Minibinder designs against a DUF5655 domain-containing protein from Nitrososphaerota

Target sequence: MNKFGFLTDKANISFESHLVNLGKDIEILLVNLREFVLSLGDNVIEEVRPHRIVYAKSLTFRYFLDIYPKNNDLIIGIRKNRKDPTKEYVVSNTQEIQSIEPEIKEAYESI

Starting binder sequence: GKNVTITLEPVEEVTEEYLDKNNPKYKDRILEEVEMGYTLWLLKIEENGKDIIVHVVAENKEDAIEDLKDIAGDSDDPKFYEYVLELQ

The two are predicted to dock like this:
């Protein structure tokens, strides 16, 4: 019997699979961003999907962050409330990542 | 026509035995969140002798459907997305 969805091994894609086609600078940005997000709390759930990486605070699918890795940038969506639209940023360097880290932390705390 | 059955129902008894068989990867976290008062929802799609089972944890059916649409939109299976859209 096949099991699919948020809580299924069908979407058990490695984080490393998202690094394969990235520019070297973007690869470094993604790895560093991941470490920051995972550091926000022990309850952070990382779900790697075919086209994005989702970070949630619980299985109720209250994600506060998603990341679409692209060859030359990252598209980062931040959500503070399940009912709010995702706020998107396109980033390509460390300074841009650092400028949104407080907003990511705030989203993790409020989601 | 084809026989496709699509149901979304709460799992009435969420036990370790049920989860060992049906979702061992998330067993401990599901038990914790059900104890906190959330519901484990079972999407079941039966088609041509094939069963697809998806679990989501959600407060209510509307949230479960919203979560399933998000998951299906990110899936490589276009039939899965079509089936989830019929959940209303």
């Amino acid at each position: 019997m096949n099991k699919f969805g948020f809580l299924t091994d069908k979407a058990n894609i490695s984080f490393e699979s998202h690094l394969v086609n990235l520019g070297k600078d973007i690869e470094i940005l993604l790895v560093n961003l991941r470490e920051f997000v995972l550091s926000l709390g022990d309850n952070v759930i990382e779900e790697v999907r075919p086209h994005r990486i989702v970070y949630a605070k619980s299985l109720t699918f209250r994600y506060f962050l998603d990341i679409y890795p692209k060859n030359n940038d990252l598209i980062i969506g931040i959500r503070k409330n399940r009912k709010d639209p995702t706020k998107e940023y396109v980033v390509s360097n460390t300074q841009e990542i650092q400028s949104i880290e407080p907003e990511i932390k705030e989203a993790y705390e409020s989601i | 026509g084809k026989n496709v059955t699509i149901t979304l129902e709460p799992v009435e008894e969420v036990t370790e035995e049920y989860l060992d068989k049906n979702n061992p990867k998330y067993k401990d976290r599901i038990l914790e969140e059900v104890e906190m008062g959330y519901t484990l929802w079972l999407l079941k799609i039966e088609e041509n002798g094939k069963d697809i089972i998806v679990h989501v944890v959600a407060e209510n059916k509307e949230d479960a459907i919203e979560d399933l649409k998000d998951i299906a939109g990110d899936s490589d299976d276009p039939k899965f997305y079509e089936y989830v859209l019929e959940l209303q």

All structures and outcomes here are computed, not measured, and may not reflect real binding.

The first design makes the swap K50E on the binder's third strand, where Lys50 has no lasting contact with the target. The prediction for K50E is a neutral change, so the starting binder remains the running best. Glu50 makes no lasting contact either, which probably explains why reversing the charge matters so little.

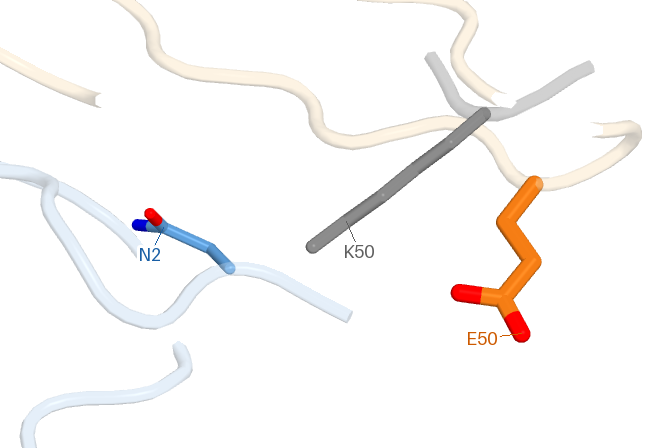
K50E near target Asn2, with the old side chain in gray, the new one in orange and target residues in blue. Each close-up shows one of several predicted models, with close polar atoms joined by dashes; only those that persist from model to model count as bonds in the text.

In N23F + R29K + H55Y, binder Asn23 and His55 start out against target Leu7, with Asn23 also hydrogen-bonding to its backbone. Binder Arg29 lies on target Ile45 and Leu59 and hydrogen-bonds to the Lys57 backbone. After these swaps, the binder is predicted to bind as before, and they are set aside. Both new rings touch Leu7 and Lys29 keeps Leu59, but the hydrogen bonds and the Ile45 contact go. Gains and losses may cancel.

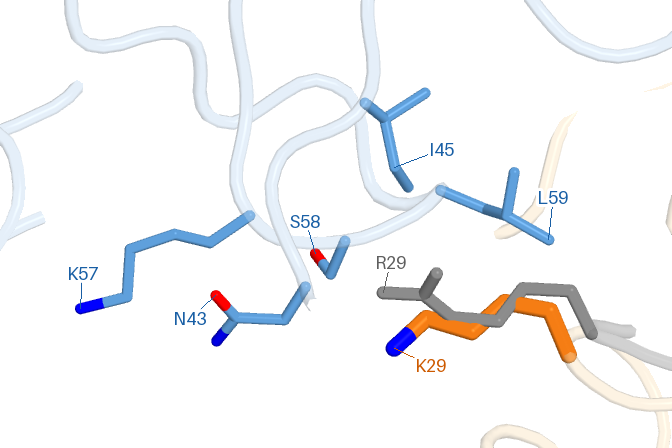
R29K with target Asn43, Ile45, Lys57, Ser58 and Leu59.

I52L changes a third-strand residue that rests on target Phe4. Against the running best, it is computed to be equivalent and is not kept. Leu52 reaches target Leu7 as well as Phe4, while binder Ile53 loses a backbone hydrogen bond to target Asn2. Exchanging greasy side chains of equal size seems to matter little here.

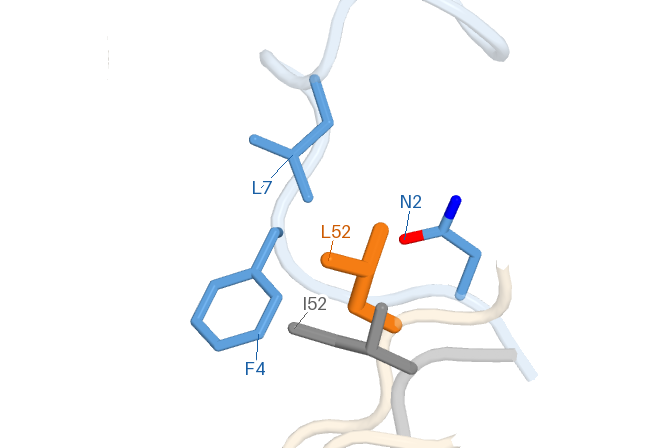
I52L with target Asn2, Phe4 and Leu7.

K50E + V54I + D74N alters the binder's noncontacting Lys50, its Val54, which touches target Phe4, and its Asp74, which forms salt bridges with target Arg49 and Arg52 from the third helix. Predicted binding is worse than that of the running best, and the design is dropped. The binder's placement is too uncertain to read contacts from. As K50E alone is neutral, the lost charge at 74 or the added bulk at 54 is the likelier cause.

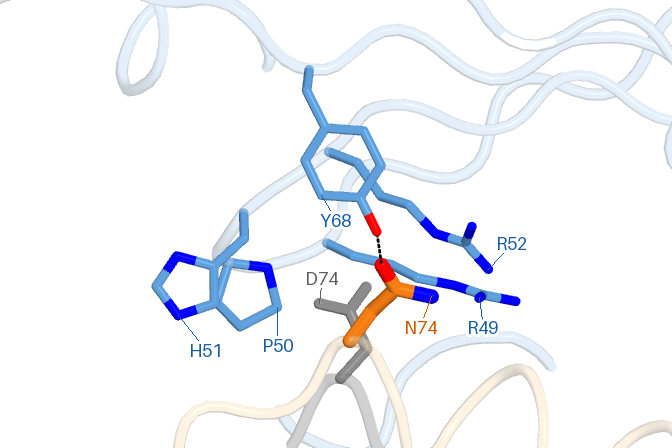
D74N with target Arg49, Pro50, His51, Arg52 and Tyr68.

K50E + I53L + H55R stays on the third strand. Besides Lys50, it replaces binder Ile53, which touches target Met1 and pairs backbones with Asn2, and binder His55, which lies against target Leu7. Under these swaps, predicted affinity goes up, and this design becomes the running best. Arg55 hydrogen-bonds to the Asn2 backbone, Leu53 only grazes the target's N-terminus, and Glu50 still has no steady partner. The long arginine may secure that end of the target, but the gain cannot be assigned to one swap.

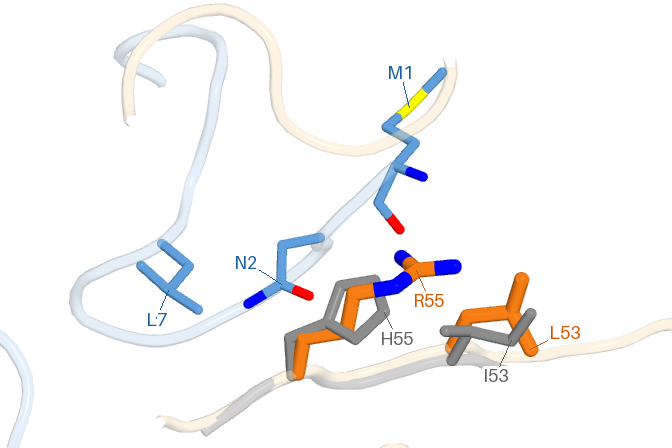
I53L + H55R with target Met1, Asn2 and Leu7.

D63W sits in the binder's third helix, where Asp63 touches target Arg82 and forms a salt bridge with Lys83. If tested, it is expected to come out far ahead of the running best, and it takes over that role. Trp63 lies against target Phe61, Arg82 and Lys83. Binder Glu66 also settles on Phe61 and Glu59 gains a salt bridge to Arg82, although Asp67 and Asp74 lose theirs to target Arg82 and Arg49, respectively. A broad indole ring can cover both an aromatic neighbor and the long stems of basic side chains, which probably outweighs the lost charge pairs.

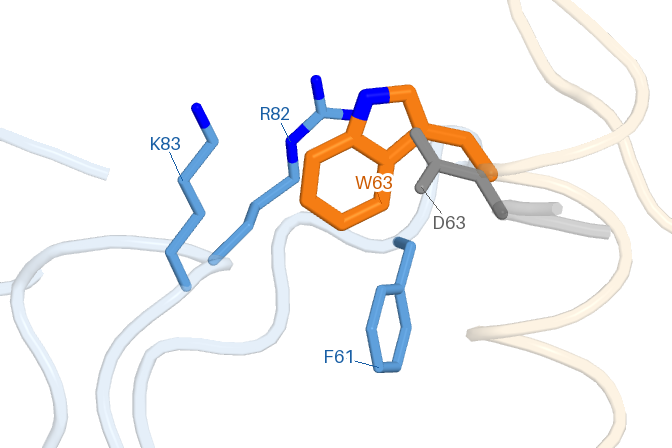
D63W with target Phe61, Arg82 and Lys83.

E59T changes the binder loop before that helix, where Glu59 forms salt bridges with target Arg62 and Arg82. The prediction for E59T is a large setback, and Glu59 stays. Thr59 finds no steady partner, and binder Trp63 and Glu66 come off target Phe61. Short and uncharged, threonine cannot replace an acid that appears to hold this region in place.

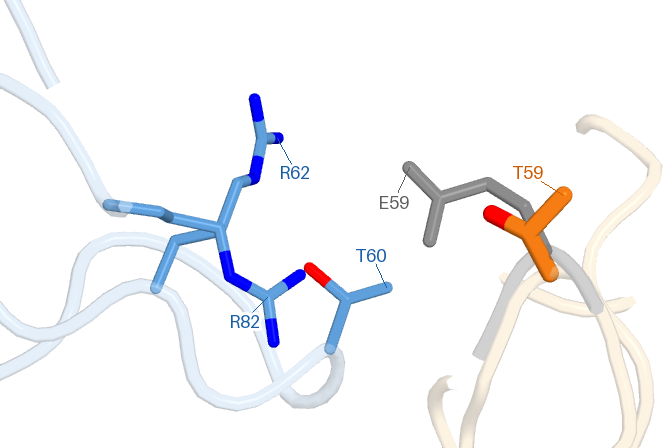
E59T with target Thr60, Arg62 and Arg82.

F80I replaces a ring in the binder's fourth helix that rests against target Phe4. After F80I, the binder is predicted to bind far more loosely, so the swap is discarded. Ile80 makes no lasting target contact, and the Trp63 and Glu66 contacts with target Phe61 vanish again. Being hydrophobic is apparently not enough here: the position seems to need the ring's reach or flat face.

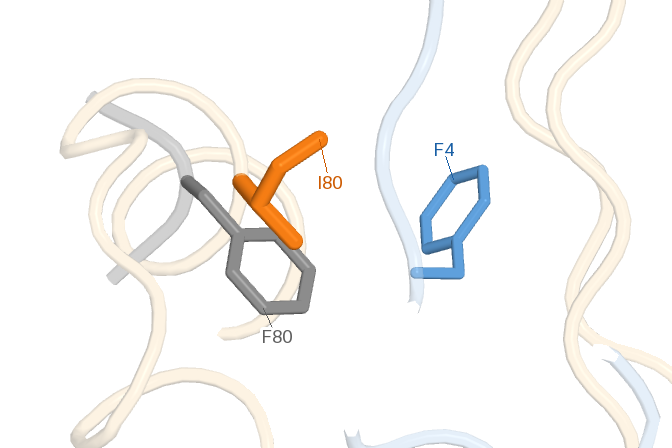
F80I with target Phe4.

Y26V + E59A + D70E spans the interface. Binder Tyr26 touches target Phe6 and Leu7 and hydrogen-bonds to Glu47 and the Glu46 backbone. Binder Glu59 pairs with target Arg62 and Arg82, while binder Asp70 pairs with target Arg49 and Arg52 and touches Phe61. Against the running best, the design is computed to be far worse and is not kept. Val26 touches Phe4 and Leu7 without hydrogen bonds, Ala59 only brushes Thr60, and Glu70 trades Arg49 for Arg79 while adding Tyr63. Given E59T, losing the acid at 59 could suffice, though the other swaps may contribute.

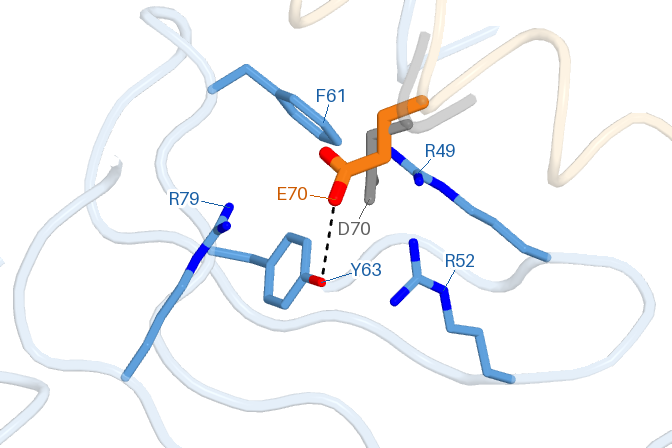
D70E with target Arg49, Arg52, Phe61, Tyr63 and Arg79.

D74N now comes alone. In the running best, binder Asp74 lies against target Arg49 and Arg52, with a salt bridge to the latter. Predicted binding after D74N is far worse than that of the running best, so Asp74 is retained. Asn74 touches both arginines, but the salt bridge becomes a hydrogen bond, and binder Trp63 leaves target Phe61. Since the two side chains are nearly the same shape, the negative charge is probably what counts.

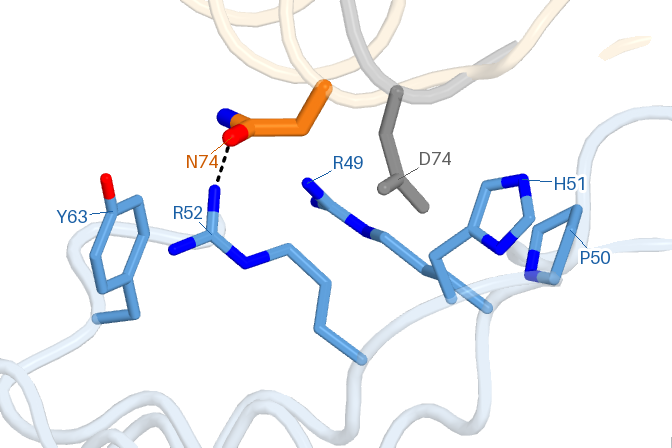
D74N with target Arg49, Pro50, His51, Arg52 and Tyr63.

In N22L + D67M + S75A, binder Asn22 and Ser75 have only glancing contacts, with target Asp9 and Phe4 respectively, while binder Asp67 rests on target Phe61. Under these swaps, predicted affinity holds steady, and the running best is unchanged. Met67 keeps Phe61 and adds Thr60, Leu22 stays marginal, and Ala75 has no steady contact. Position 67 may not need a charge as long as it still covers the ring.

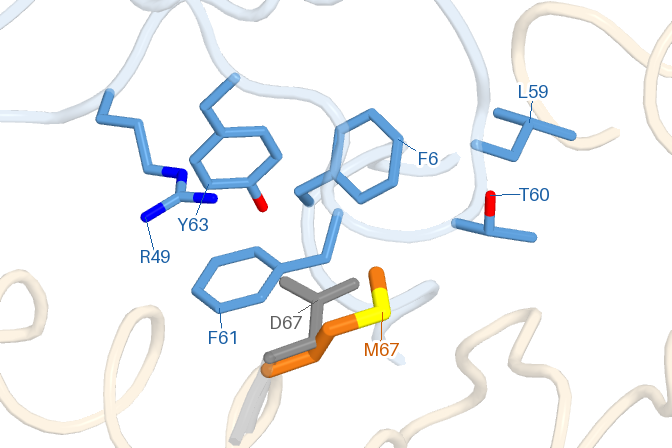
D67M with target Phe6, Arg49, Leu59, Thr60, Phe61 and Tyr63.

N22W + I30T + E33S changes the peripheral Asn22 and two residues of the binder's second helix. Ile30 touches target Leu7 and Leu59, and Glu33 lies along target Ser58 and Leu59, hydrogen-bonding to the Leu59 backbone. If tested, this design is expected to come out far behind the running best, and it goes no further. Trp22 finds no stable partner, while Thr30 and Ser33 scarcely reach Leu59. The smaller side chains probably leave that leucine poorly covered, though no swap is isolated.

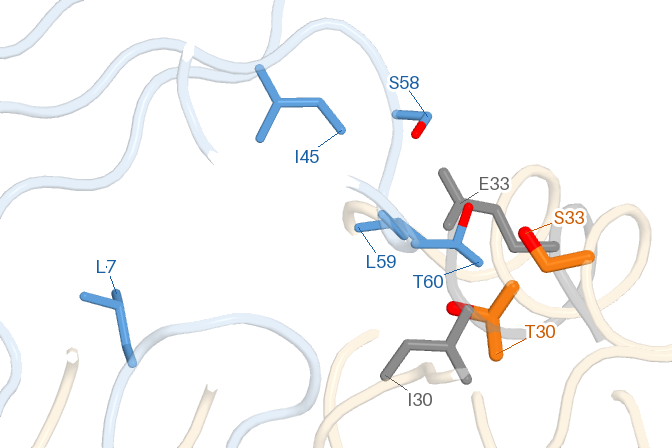
I30T + E33S with target Leu7, Ile45, Ser58, Leu59 and Thr60.

R29Y is in the same helix, where binder Arg29 lies across target Ile45 and Leu59 and hydrogen-bonds to the backbones of Asn43 and Lys57. The prediction for R29Y is a large setback, and Arg29 stays. Tyr29 keeps the hydrophobic contacts but makes no hydrogen bonds, and binder Trp63, Glu66 and Asp70 all leave target Phe61. Lysine also gave up hydrogen bonding here in an earlier neutral design, so the stiff ring or the missing positive charge may be part of the cost.

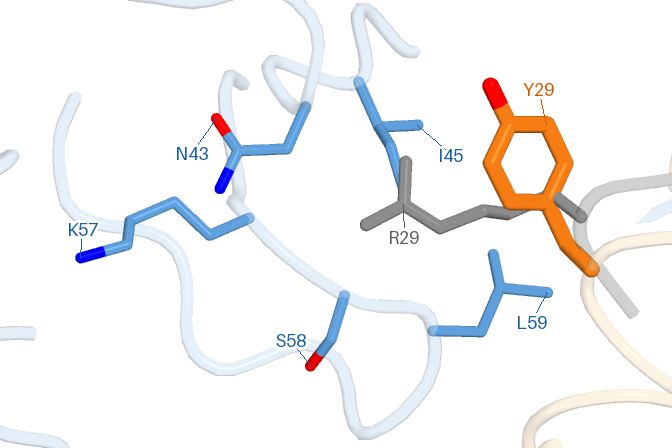
R29Y with target Asn43, Ile45, Lys57, Ser58 and Leu59.

I52A returns to the third strand, where binder Ile52 has no steady target contact in the running best. After I52A, the binder is predicted to bind tighter, and this design becomes the running best. Target Phe4 now meets binder Ala52, Ile45 and Tyr83, while target Leu7 loses contact with binder Tyr26 and Ile30. Trimming the side chain probably opens room for the Phe4 ring, which the equally bulky leucine would not have done.

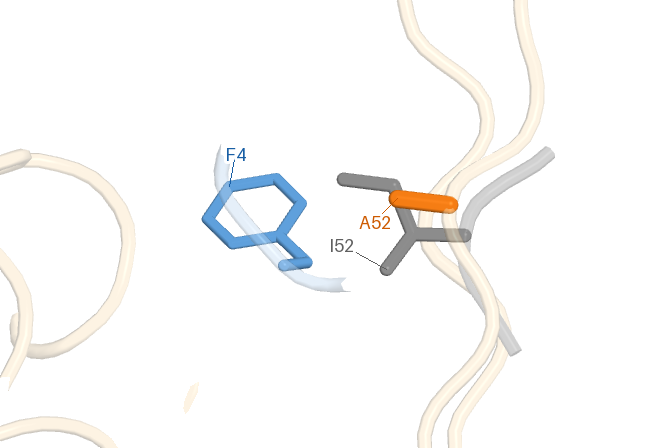
I52A with target Phe4.

R29K + E33Q + D67E makes conservative changes to binder Arg29, bonded to the target's Asn43 and Lys57 backbones, Glu33, bonded to its Leu59 backbone, and Asp67, which rests on its Phe61. Against the running best, the design is computed to be worse and is dropped. Lys29 still touches Ile45 and Leu59 and Gln33 skims Ser58 and Thr60, but neither keeps its hydrogen bonding. Glu67 holds Phe61 and gains a hydrogen bond to target Tyr63. Losing the backbone bonds at both 29 and 33 may outweigh that gain.

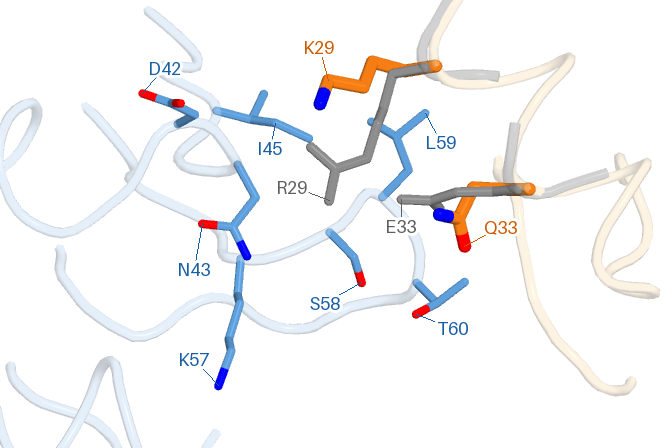
R29K + E33Q with target Asp42, Asn43, Ile45, Lys57, Ser58, Leu59 and Thr60.

A58Q enlarges a residue on the binder's third strand that only brushes target Thr60. Predicted binding after A58Q is worse than that of the running best, and Ala58 stays. Gln58 hydrogen-bonds to target Arg82 and the Thr60 backbone, but binder Trp63, Glu66 and Asp67 all lose target Phe61. The new polar contacts seem to come at the expense of more valuable packing.

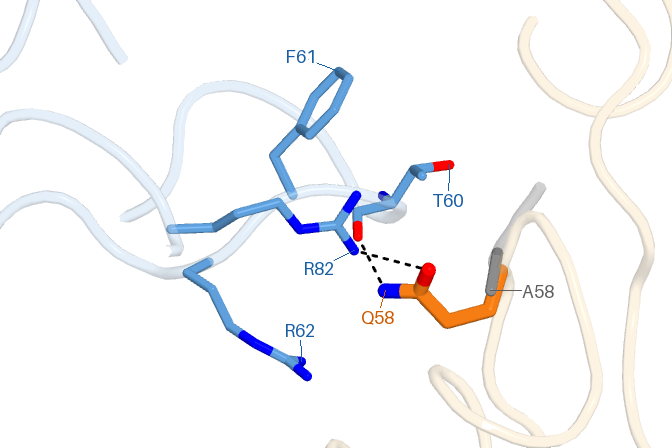
A58Q with target Thr60, Phe61, Arg62 and Arg82.

The best design overall carries K50E + I52A + I53L + H55R + D63W. It is predicted to bind far better than the starting binder, with a confidently modelled interface.

Final binder sequence: GKNVTITLEPVEEVTEEYLDKNNPKYKDRILEEVEMGYTLWLLKIEENGEDALVRVVAENKEWAIEDLKDIAGDSDDPKFYEYVLELQ

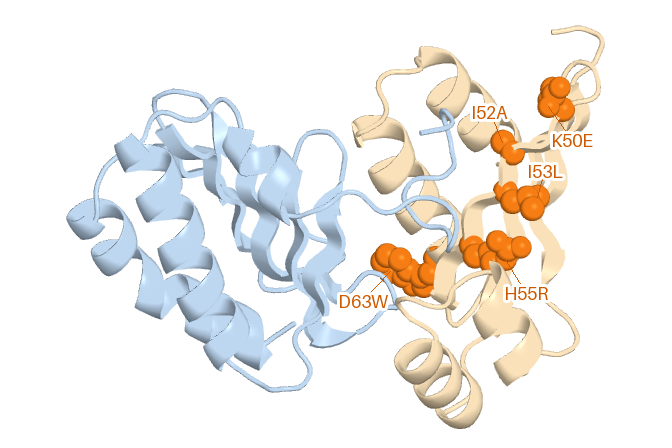
The whole final complex, with the target in pale blue, the binder in pale orange and the side chains that differ from the start as orange spheres.

The predictions favor a binder that covers the target's hydrophobic side chains and pairs acids with its arginines. Target Phe61 is best served by a large ring at binder position 63, supported by residues 66, 67 and 70, and many of the weaker designs lose part of this packing. Target Phe4 suits an aromatic at binder position 80 and a small residue at 52. Around target Ile45 and Leu59, the favored binder keeps Tyr26, Arg29, Ile30 and Glu33, combining packing with hydrogen bonds to the target backbone, though only Arg29 is changed on its own. Binder Glu59 should face target Arg82, and Asp70 and Asp74 the Arg49 and Arg52 patch.

The predictions argue against neutralizing binder positions 59 or 74, removing the ring at 80, putting tyrosine at 29, or enlarging 58 to gain hydrogen bonds at the cost of Phe61 packing.